The target is a cupin 2 conserved barrel domain protein from Eubacteriales. Its site is a patch of strands and loops, approached here by an antibody Fv.

Target sequence: MSIDKWTKVNNELIGENADMFIISSENITVSKFEFRETIDLSTHSHKNEQTTIVVEGEMTIKFGTIEKKMSAGDACIIPANVPHCAKISKVPFKSYDIFHPIREDFTNKIGK

Starting Fv: VH: QVQLVQSGAEVKKPGASVKLSCKASGYKLRKYPMNWVRQAPGQGLEWIGRIDLFFGIESYAQKFQGRATLTADESTSTAYMELSSLRSEDTAVYFCARLSPNIKSDYFDYWGQGTLVTVSS VL: DIQMTQSPSSLSASVGDRVTITCRASQSIVTYLNWYQQKPGKAPKLLIYAADKLESGVPSRFSGSGSGTDFTLTISSLQPEDFATYYCQQSYILPYTFGQGTKVEIK

A model of the two together, with the target as the first chain:
Amino acid sequence: MSIDKWTKVNNELIGENADMFIISSENITVSKFEFRETIDLSTHSHKNEQTTIVVEGEMTIKFGTIEKKMSAGDACIIPANVPHCAKISKVPFKSYDIFHPIREDFTNKIGK
Amino acid sequence: QVQLVQSGAEVKKPGASVKLSCKASGYKLRKYPMNWVRQAPGQGLEWIGRIDLFFGIESYAQKFQGRATLTADESTSTAYMELSSLRSEDTAVYFCARLSPNIKSDYFDYWGQGTLVTVSS
Amino acid sequence: DIQMTQSPSSLSASVGDRVTITCRASQSIVTYLNWYQQKPGKAPKLLIYAADKLESGVPSRFSGSGSGTDFTLTISSLQPEDFATYYCQQSYILPYTFGQGTKVEIK
């Protein structure tokens, strides 16, 4: 196969002030988020280990007893099954999230 | 001001489905996940599920997985919950509740008035 | 799933009494614990979020404390309008779960 391509999640599912793009392989899902407005993101957890890399803007991420403010170039690793939440505090905001194993809930949205 | 107004009481027979509505005003549905919580007569509160329009994700308590379906229509600012294969133990008041995401603890800050669903033969 | 256990299930108290309700989580929920008040025939009303933070418009006689697994709601001087059922609820992981409720009745 040639170069893999980002698949955009349908805007009706994400809304007008953010975009989400995904690439998924057998073992890894990568999502790219672009936010145009500040927002608090509710607490959730998943079996996937998550690496978050901030490219632009600022967020605060909280998991366990850790609360970390992240800006461009910062990264963190959220262990599997650890509840986490975030606040996007400076826009435009861009980040990558890398998951292992794959996020099947995200791959079900491809082509929609 | 934020307000959640729910549809009226329903009487259903076992095996039927019901679809409840919750009309939100004073905010945009995509900014605050909508939750559904029920309360059987004389009983406590039981979370059914959550729809997060921002991420397009629905989450359900295991006991409702496959029976409950959460949807929303942002153009009419209305959230819906459908419950299928009704049984007498589904008789309850069903609330919609807005989740306010918060870095310290998410919480239900606004609730609808509740909709009584009665399941009887 | 995280089980939430309240104590007591009910209590009788007089106006002016100090009332304490406890809530225990089956595993640590850090401070992801909320308290609601519910009167008969009404929807629940948020009192306290994040264990100890008072919701806007809630009287200061209500306070919350705790972290980890053990949490307390305190009403410093019970008023006639405080006779209700109180629920704790964890927001740490899905599914969100509630305590079984504590009914506060007039003595």

All structures and binding outcomes here are computed predictions, not assay results. Numbering is sequential along each chain. Binder residues are marked heavy or light, and unmarked residues are the target's.

Initially, heavy Phe54 lies against hydrophobic Ala18, Phe35, Ile39 and Leu41, while heavy Ile103 rests on Lys62, Cys85 and Ala86. Each mutant is built on and compared with the template, the best design so far.

Is the Fv predicted to bind better with heavy Leu99→Phe / light Tyr32→Trp?

Result: No, far worse. In the template, heavy Leu99 in CDR-H3 grazes Ser42, and light Tyr32 in CDR-L1 leans on Lys62. The mutant cannot be placed reliably, so crowding by the larger rings is only a guess.

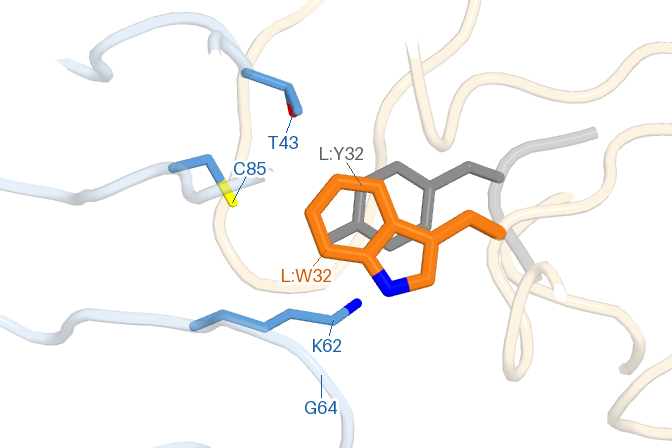
Light Tyr32→Trp near Thr43, Lys62 and Cys85, with the old side chain gray, the new one orange and target residues blue. Dashes in these pictures mark polar contacts in a single prediction; the text goes by what most predictions agree on, which may be fewer bonds.

How does predicted affinity change with heavy Arg50→Ser / heavy Ile57→Val?

Result: It falls steeply. Within the template's CDR-H2, heavy Arg50 hydrogen-bonds to Ser42, while heavy Ile57 only brushes Asp105. No trustworthy complex emerges for the mutant, though serine is plausibly too short to keep that bond.

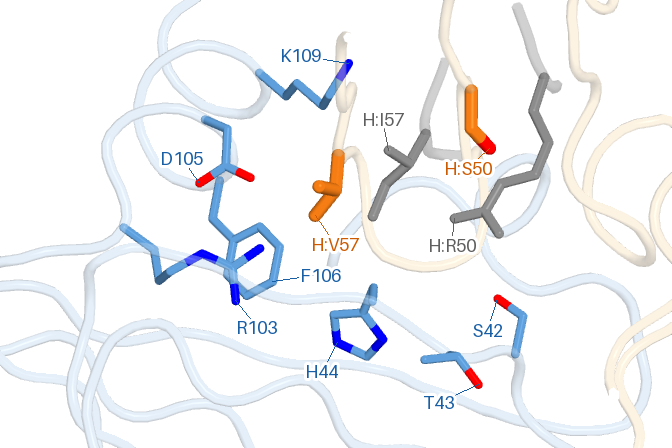
Heavy Arg50→Ser / heavy Ile57→Val near Ser42, Thr43 and Asp105.

Would a heavy Arg30→Tyr / heavy Leu53→Arg mutant be expected to lose grip?

Result: No, its predicted grip tightens, and it becomes the template. Heavy Arg30 in CDR-H1 only skims Gly15, Glu16 and Asn17, whereas tyrosine lies against Glu37 and hydrogen-bonds to it and Asn17. In CDR-H2, heavy Arg53 turns a marginal contact with Leu13 into packing. Either closer fit could explain the gain.

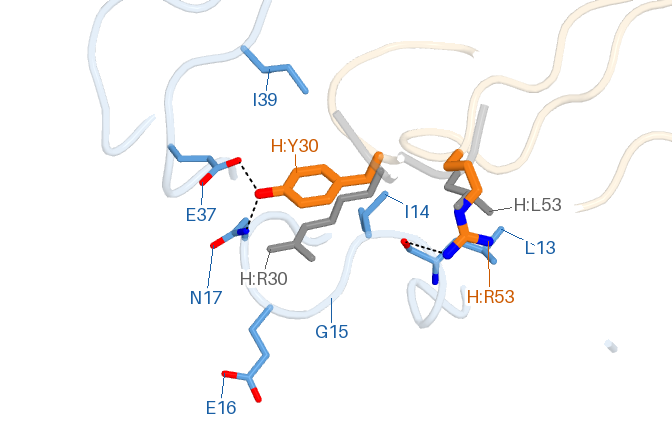
Heavy Arg30→Tyr / heavy Leu53→Arg near Leu13, Asn17 and Glu37.

Does heavy Phe55→Leu / heavy Ile103→Leu / light Ile93→Asp damage modelled binding?

Result: It doesn't; modelled binding improves, and all three mutations carry forward. Heavy Leu103 in CDR-H3 keeps Thr60, Lys62, Cys85 and Ala86 and also reaches Lys87. Light Asp93 in CDR-L3 stays on Pro83 and adds a hydrogen bond to Ser45, while light Tyr92 and light Tyr96 engage Thr43.

These gains apparently outweigh looser contact with Leu41 at heavy position 55 and two lost links: heavy Lys104's salt bridge to Glu67 and a hydrogen bond from heavy Asp106 to Thr43.

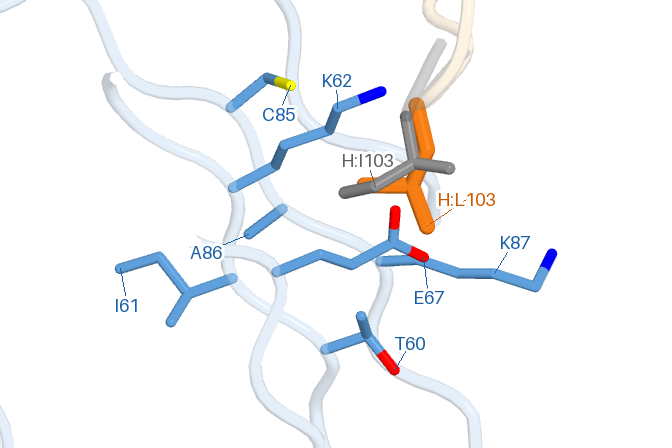
Heavy Ile103→Leu near Thr60, Lys62, Cys85 and Lys87.

Is the Fv predicted to bind better with heavy Leu103→Met / light Ser91→His?

Result: No, much worse. Methionine keeps leucine's partners and adds Ile61 and a backbone hydrogen bond to Lys62. Light position 91 hardly meets Thr43 either way. However, light Tyr92 and light Tyr96 lose Thr43, and heavy Asp106 stops packing against Ser42, so the new side chains may unsettle the fit along that loop.

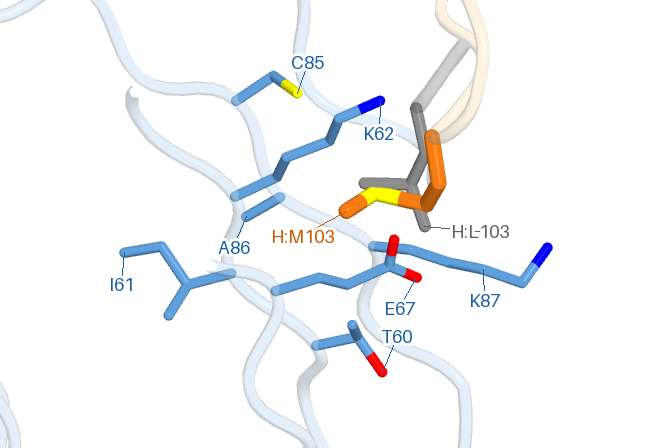
Heavy Leu103→Met near Thr60, Ile61 and Lys62.

What happens to predicted affinity with heavy Lys31→Glu / light Asp93→Gly?

Result: It drops sharply, and the bound arrangement is uncertain. Heavy Lys31 in CDR-H1 forms a salt bridge with Glu37, which glutamate would probably repel. Glycine has no side chain to replace light Asp93 against Ser45 and Pro83. Either change could be responsible.

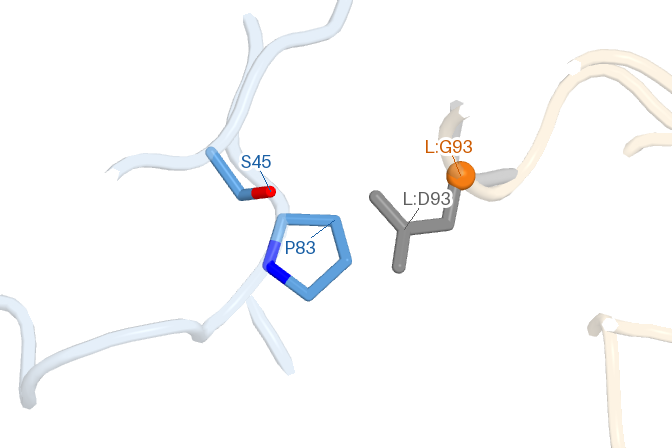
Light Asp93→Gly, laid onto the template's pose, near Ser45 and Pro83.

Would a heavy Tyr30→Ala / heavy Lys31→Asn / heavy Lys104→Asp mutant be expected to lose grip?

Result: Yes, its predicted grip loosens greatly, with no dependable placement on the target. The first two mutations remove a ring and a positive charge that both hold Glu37. The third might relieve repulsion between heavy Lys104 and Lys62, but could put an acid near Glu67.

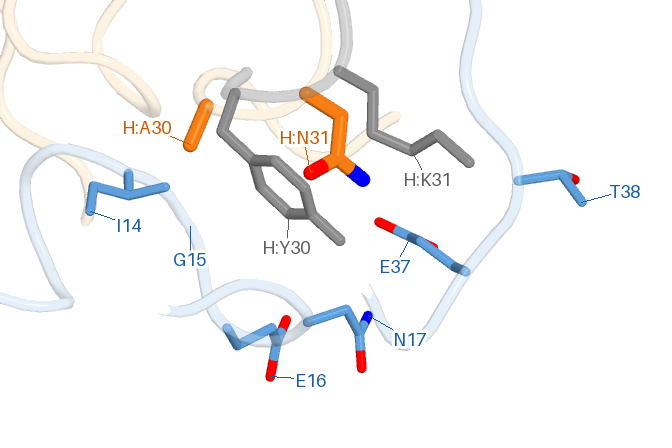
Heavy Tyr30→Ala / heavy Lys31→Asn, laid onto the template's pose, near Asn17, Glu37 and Thr38.

Does heavy Tyr30→Arg / heavy Arg53→Phe harm computed binding?

Result: It doesn't; computed binding is about level, and the template stays. Heavy position 30 gives up its hold on Glu37. Meanwhile heavy Phe53 settles on Leu13, which arginine only brushes in this template, and heavy Leu55 gains a backbone hydrogen bond to Asn11. Loss and gains may cancel.

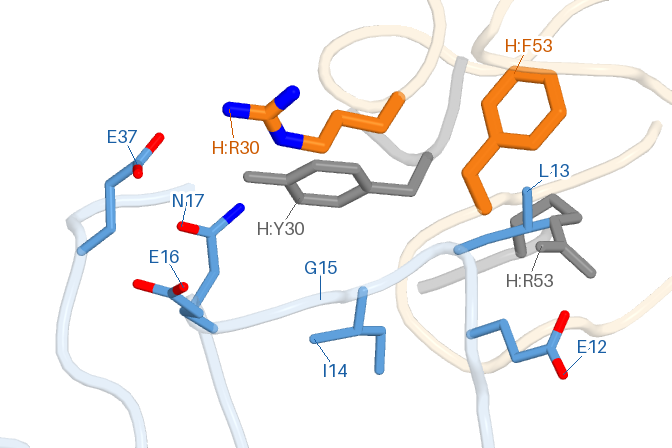
Heavy Tyr30→Arg / heavy Arg53→Phe near Leu13, Asn17 and Glu37.

Is the Fv predicted to bind better with heavy Asn102→Tyr / light Leu94→Val?

Result: No, far worse. Heavy position 102 grazes Cys85 before and after, and light position 94 loses a faint contact with Thr43. Light Tyr92 and light Tyr96 also release Thr43, though heavy Asp106 regains its hydrogen bond there. These modest shifts do not explain so large a fall.

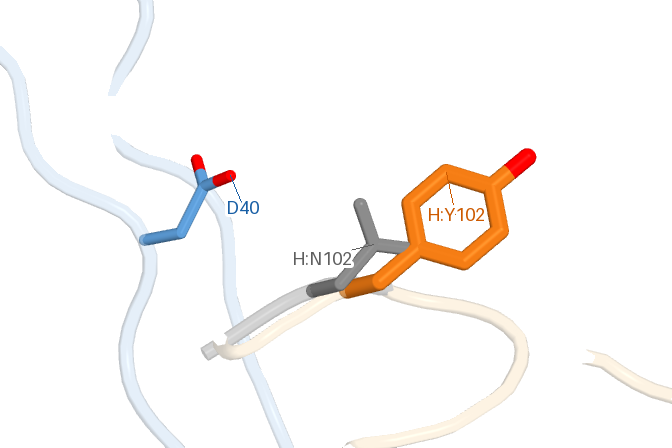
Heavy Asn102→Tyr near Asp40.

How does predicted affinity respond to heavy Phe54→Trp / heavy Leu103→Trp?

Result: It falls a long way. Heavy Trp54 in CDR-H2 gives up Ile14 and Ala18 and meets charged Glu37. Heavy Trp103 gains Ile61 and hydrogen bonds to Lys62 and Glu67, but leaves Cys85. The light tyrosines again lose Thr43. One or both tryptophans may be too bulky to seat well.

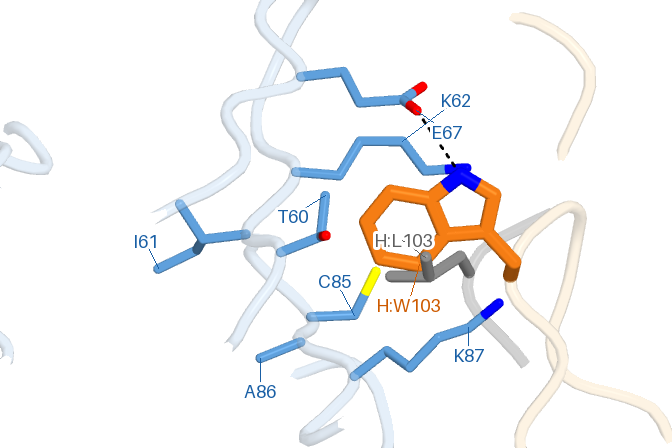
Heavy Leu103→Trp near Lys62, Glu67 and Cys85.

Would a light Ser91→Ile / light Asp93→Phe mutant be expected to lose grip?

Result: No, its predicted grip stays about the same, and the template is kept. Light Phe93 still covers Pro83 but cannot hydrogen-bond to Ser45, and light Ile91 loses serine's faint touch on Thr43. Light Tyr32 leaves Lys62, while light Tyr92 and light Tyr96 leave Thr43. Losing those Thr43 contacts is therefore unlikely to explain the earlier falls by itself.

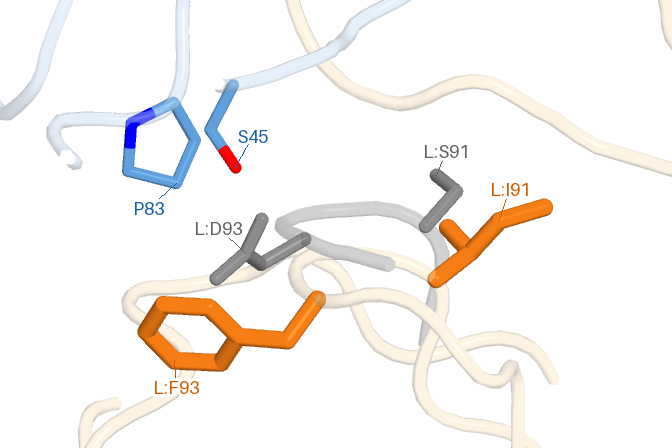
Light Ser91→Ile / light Asp93→Phe near Ser45 and Pro83.

Does heavy Asp52→Glu / heavy Lys104→Arg damage modelled binding?

Result: It doesn't; modelled binding improves, giving a new template. Both mutations keep their charge and extend their reach. Heavy Glu52 in CDR-H2 hydrogen-bonds to Ser42, which aspartate scarcely reaches. Heavy Arg104 in CDR-H3 forms a salt bridge with Glu67, though it remains near positive Lys62. Heavy Phe54 loses its packing against Leu41.

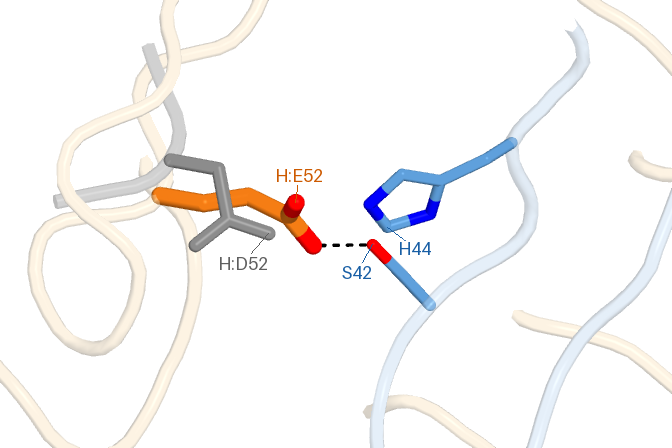
Heavy Asp52→Glu near Ser42 and His44.

Is the Fv predicted to bind better with heavy Ile57→Leu / heavy Leu103→Phe?

Result: No, worse. Heavy position 57 stays at the fringe, near Lys109. Heavy Phe103 adds Ile61 and Glu67 to leucine's partners, but heavy Pro101 loses Leu41 and light Tyr32 loses Lys62. The ring may win its extra contacts by displacing its neighbours.

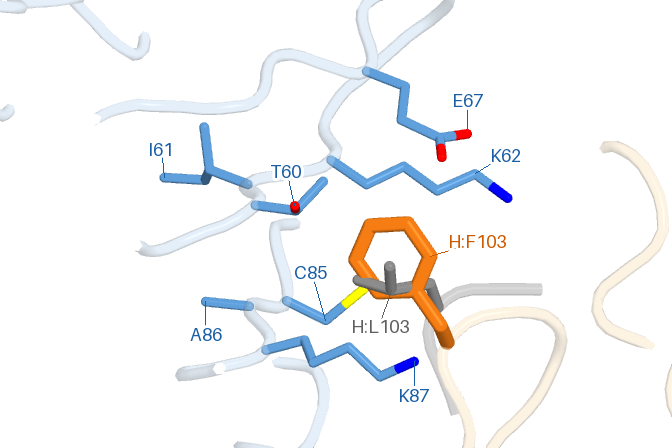
Heavy Leu103→Phe near Ile61, Lys62 and Glu67.

How does predicted affinity change with heavy Asn102→Ser / heavy Arg104→Lys?

Result: It holds roughly steady, and the template stands. Serine, like asparagine, only skims Cys85. Lysine drops the Glu67 salt bridge, while heavy Leu103 gains packing and a backbone hydrogen bond with Lys62. The bridge seems replaceable, which suggests, without proving, that heavy Glu52 matters more to the earlier gain.

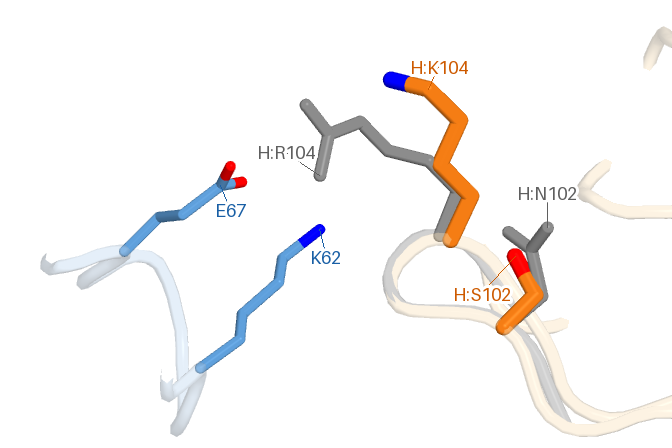
Heavy Asn102→Ser / heavy Arg104→Lys near Lys62 and Glu67.

Would a heavy Lys28→Arg / heavy Asn102→Ser mutant be expected to lose grip?

Result: No, its predicted grip is much the same, and neither mutation is kept. Heavy Lys28 in CDR-H1 has no lasting contact, whereas arginine forms a salt bridge with Glu37. Heavy Ser102 stays marginal, heavy Leu103 gains Lys62, and heavy Pro101 loses Leu41. With heavy Tyr30 and heavy Lys31 already on Glu37, another partner may add little.

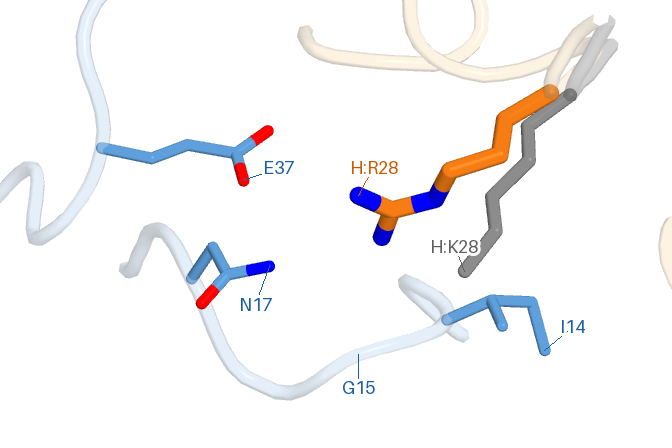
Heavy Lys28→Arg near Asn17 and Glu37.

The best design overall is the template that acquires heavy Glu52 and heavy Arg104. It also carries heavy Tyr30, heavy Arg53, heavy Leu55, heavy Leu103 and light Asp93. It is predicted to bind far better than the start, with a confidently modelled interface.

Final Fv: VH: QVQLVQSGAEVKKPGASVKLSCKASGYKLYKYPMNWVRQAPGQGLEWIGRIERFLGIESYAQKFQGRATLTADESTSTAYMELSSLRSEDTAVYFCARLSPNLRSDYFDYWGQGTLVTVSS VL: DIQMTQSPSSLSASVGDRVTITCRASQSIVTYLNWYQQKPGKAPKLLIYAADKLESGVPSRFSGSGSGTDFTLTISSLQPEDFATYYCQQSYDLPYTFGQGTKVEIK

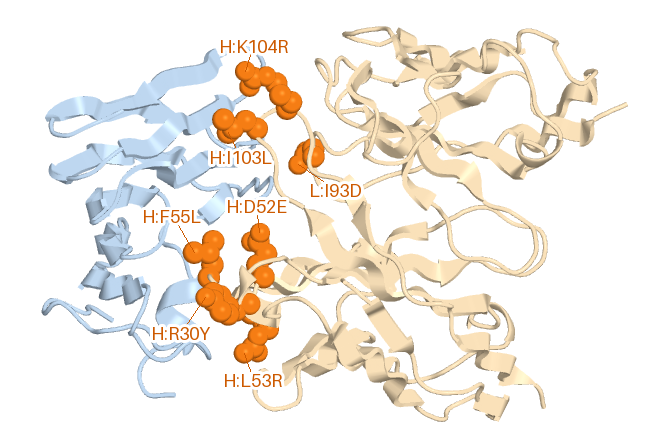
The final complex, with the target pale blue, the binder pale orange and side chains that differ from the start as orange spheres.

Because the mutations come in groups, preferences at single positions are inferences. The predictions favor two moderately sized hydrophobic anchors: phenylalanine at heavy 54, against Ala18, Phe35 and Ile39, and leucine at heavy 103, against Thr60 and Cys85 through Lys87. Heavy Pro101 adds packing along Asp40 through Ser42, and light Tyr32 covers Lys62.

Around these, they favor polar side chains long enough to reach their partners. Heavy Arg50, heavy Glu52 and heavy Asp106 hold the loop at Ser42 and Thr43, and positive heavy Lys31 faces Glu37, supported by heavy Tyr30. There is more freedom at heavy 104, which accepts arginine or lysine, and at light 93, where aspartate or phenylalanine can cover Pro83.

The changes to avoid appear only in mutants with weaker predicted binding. They include shortening heavy Arg50, removing or reversing the charge of heavy Lys31, putting tryptophan at heavy 54 or large rings at heavy 99 or 102, and replacing heavy Leu103 with methionine or an aromatic, even when that adds contacts.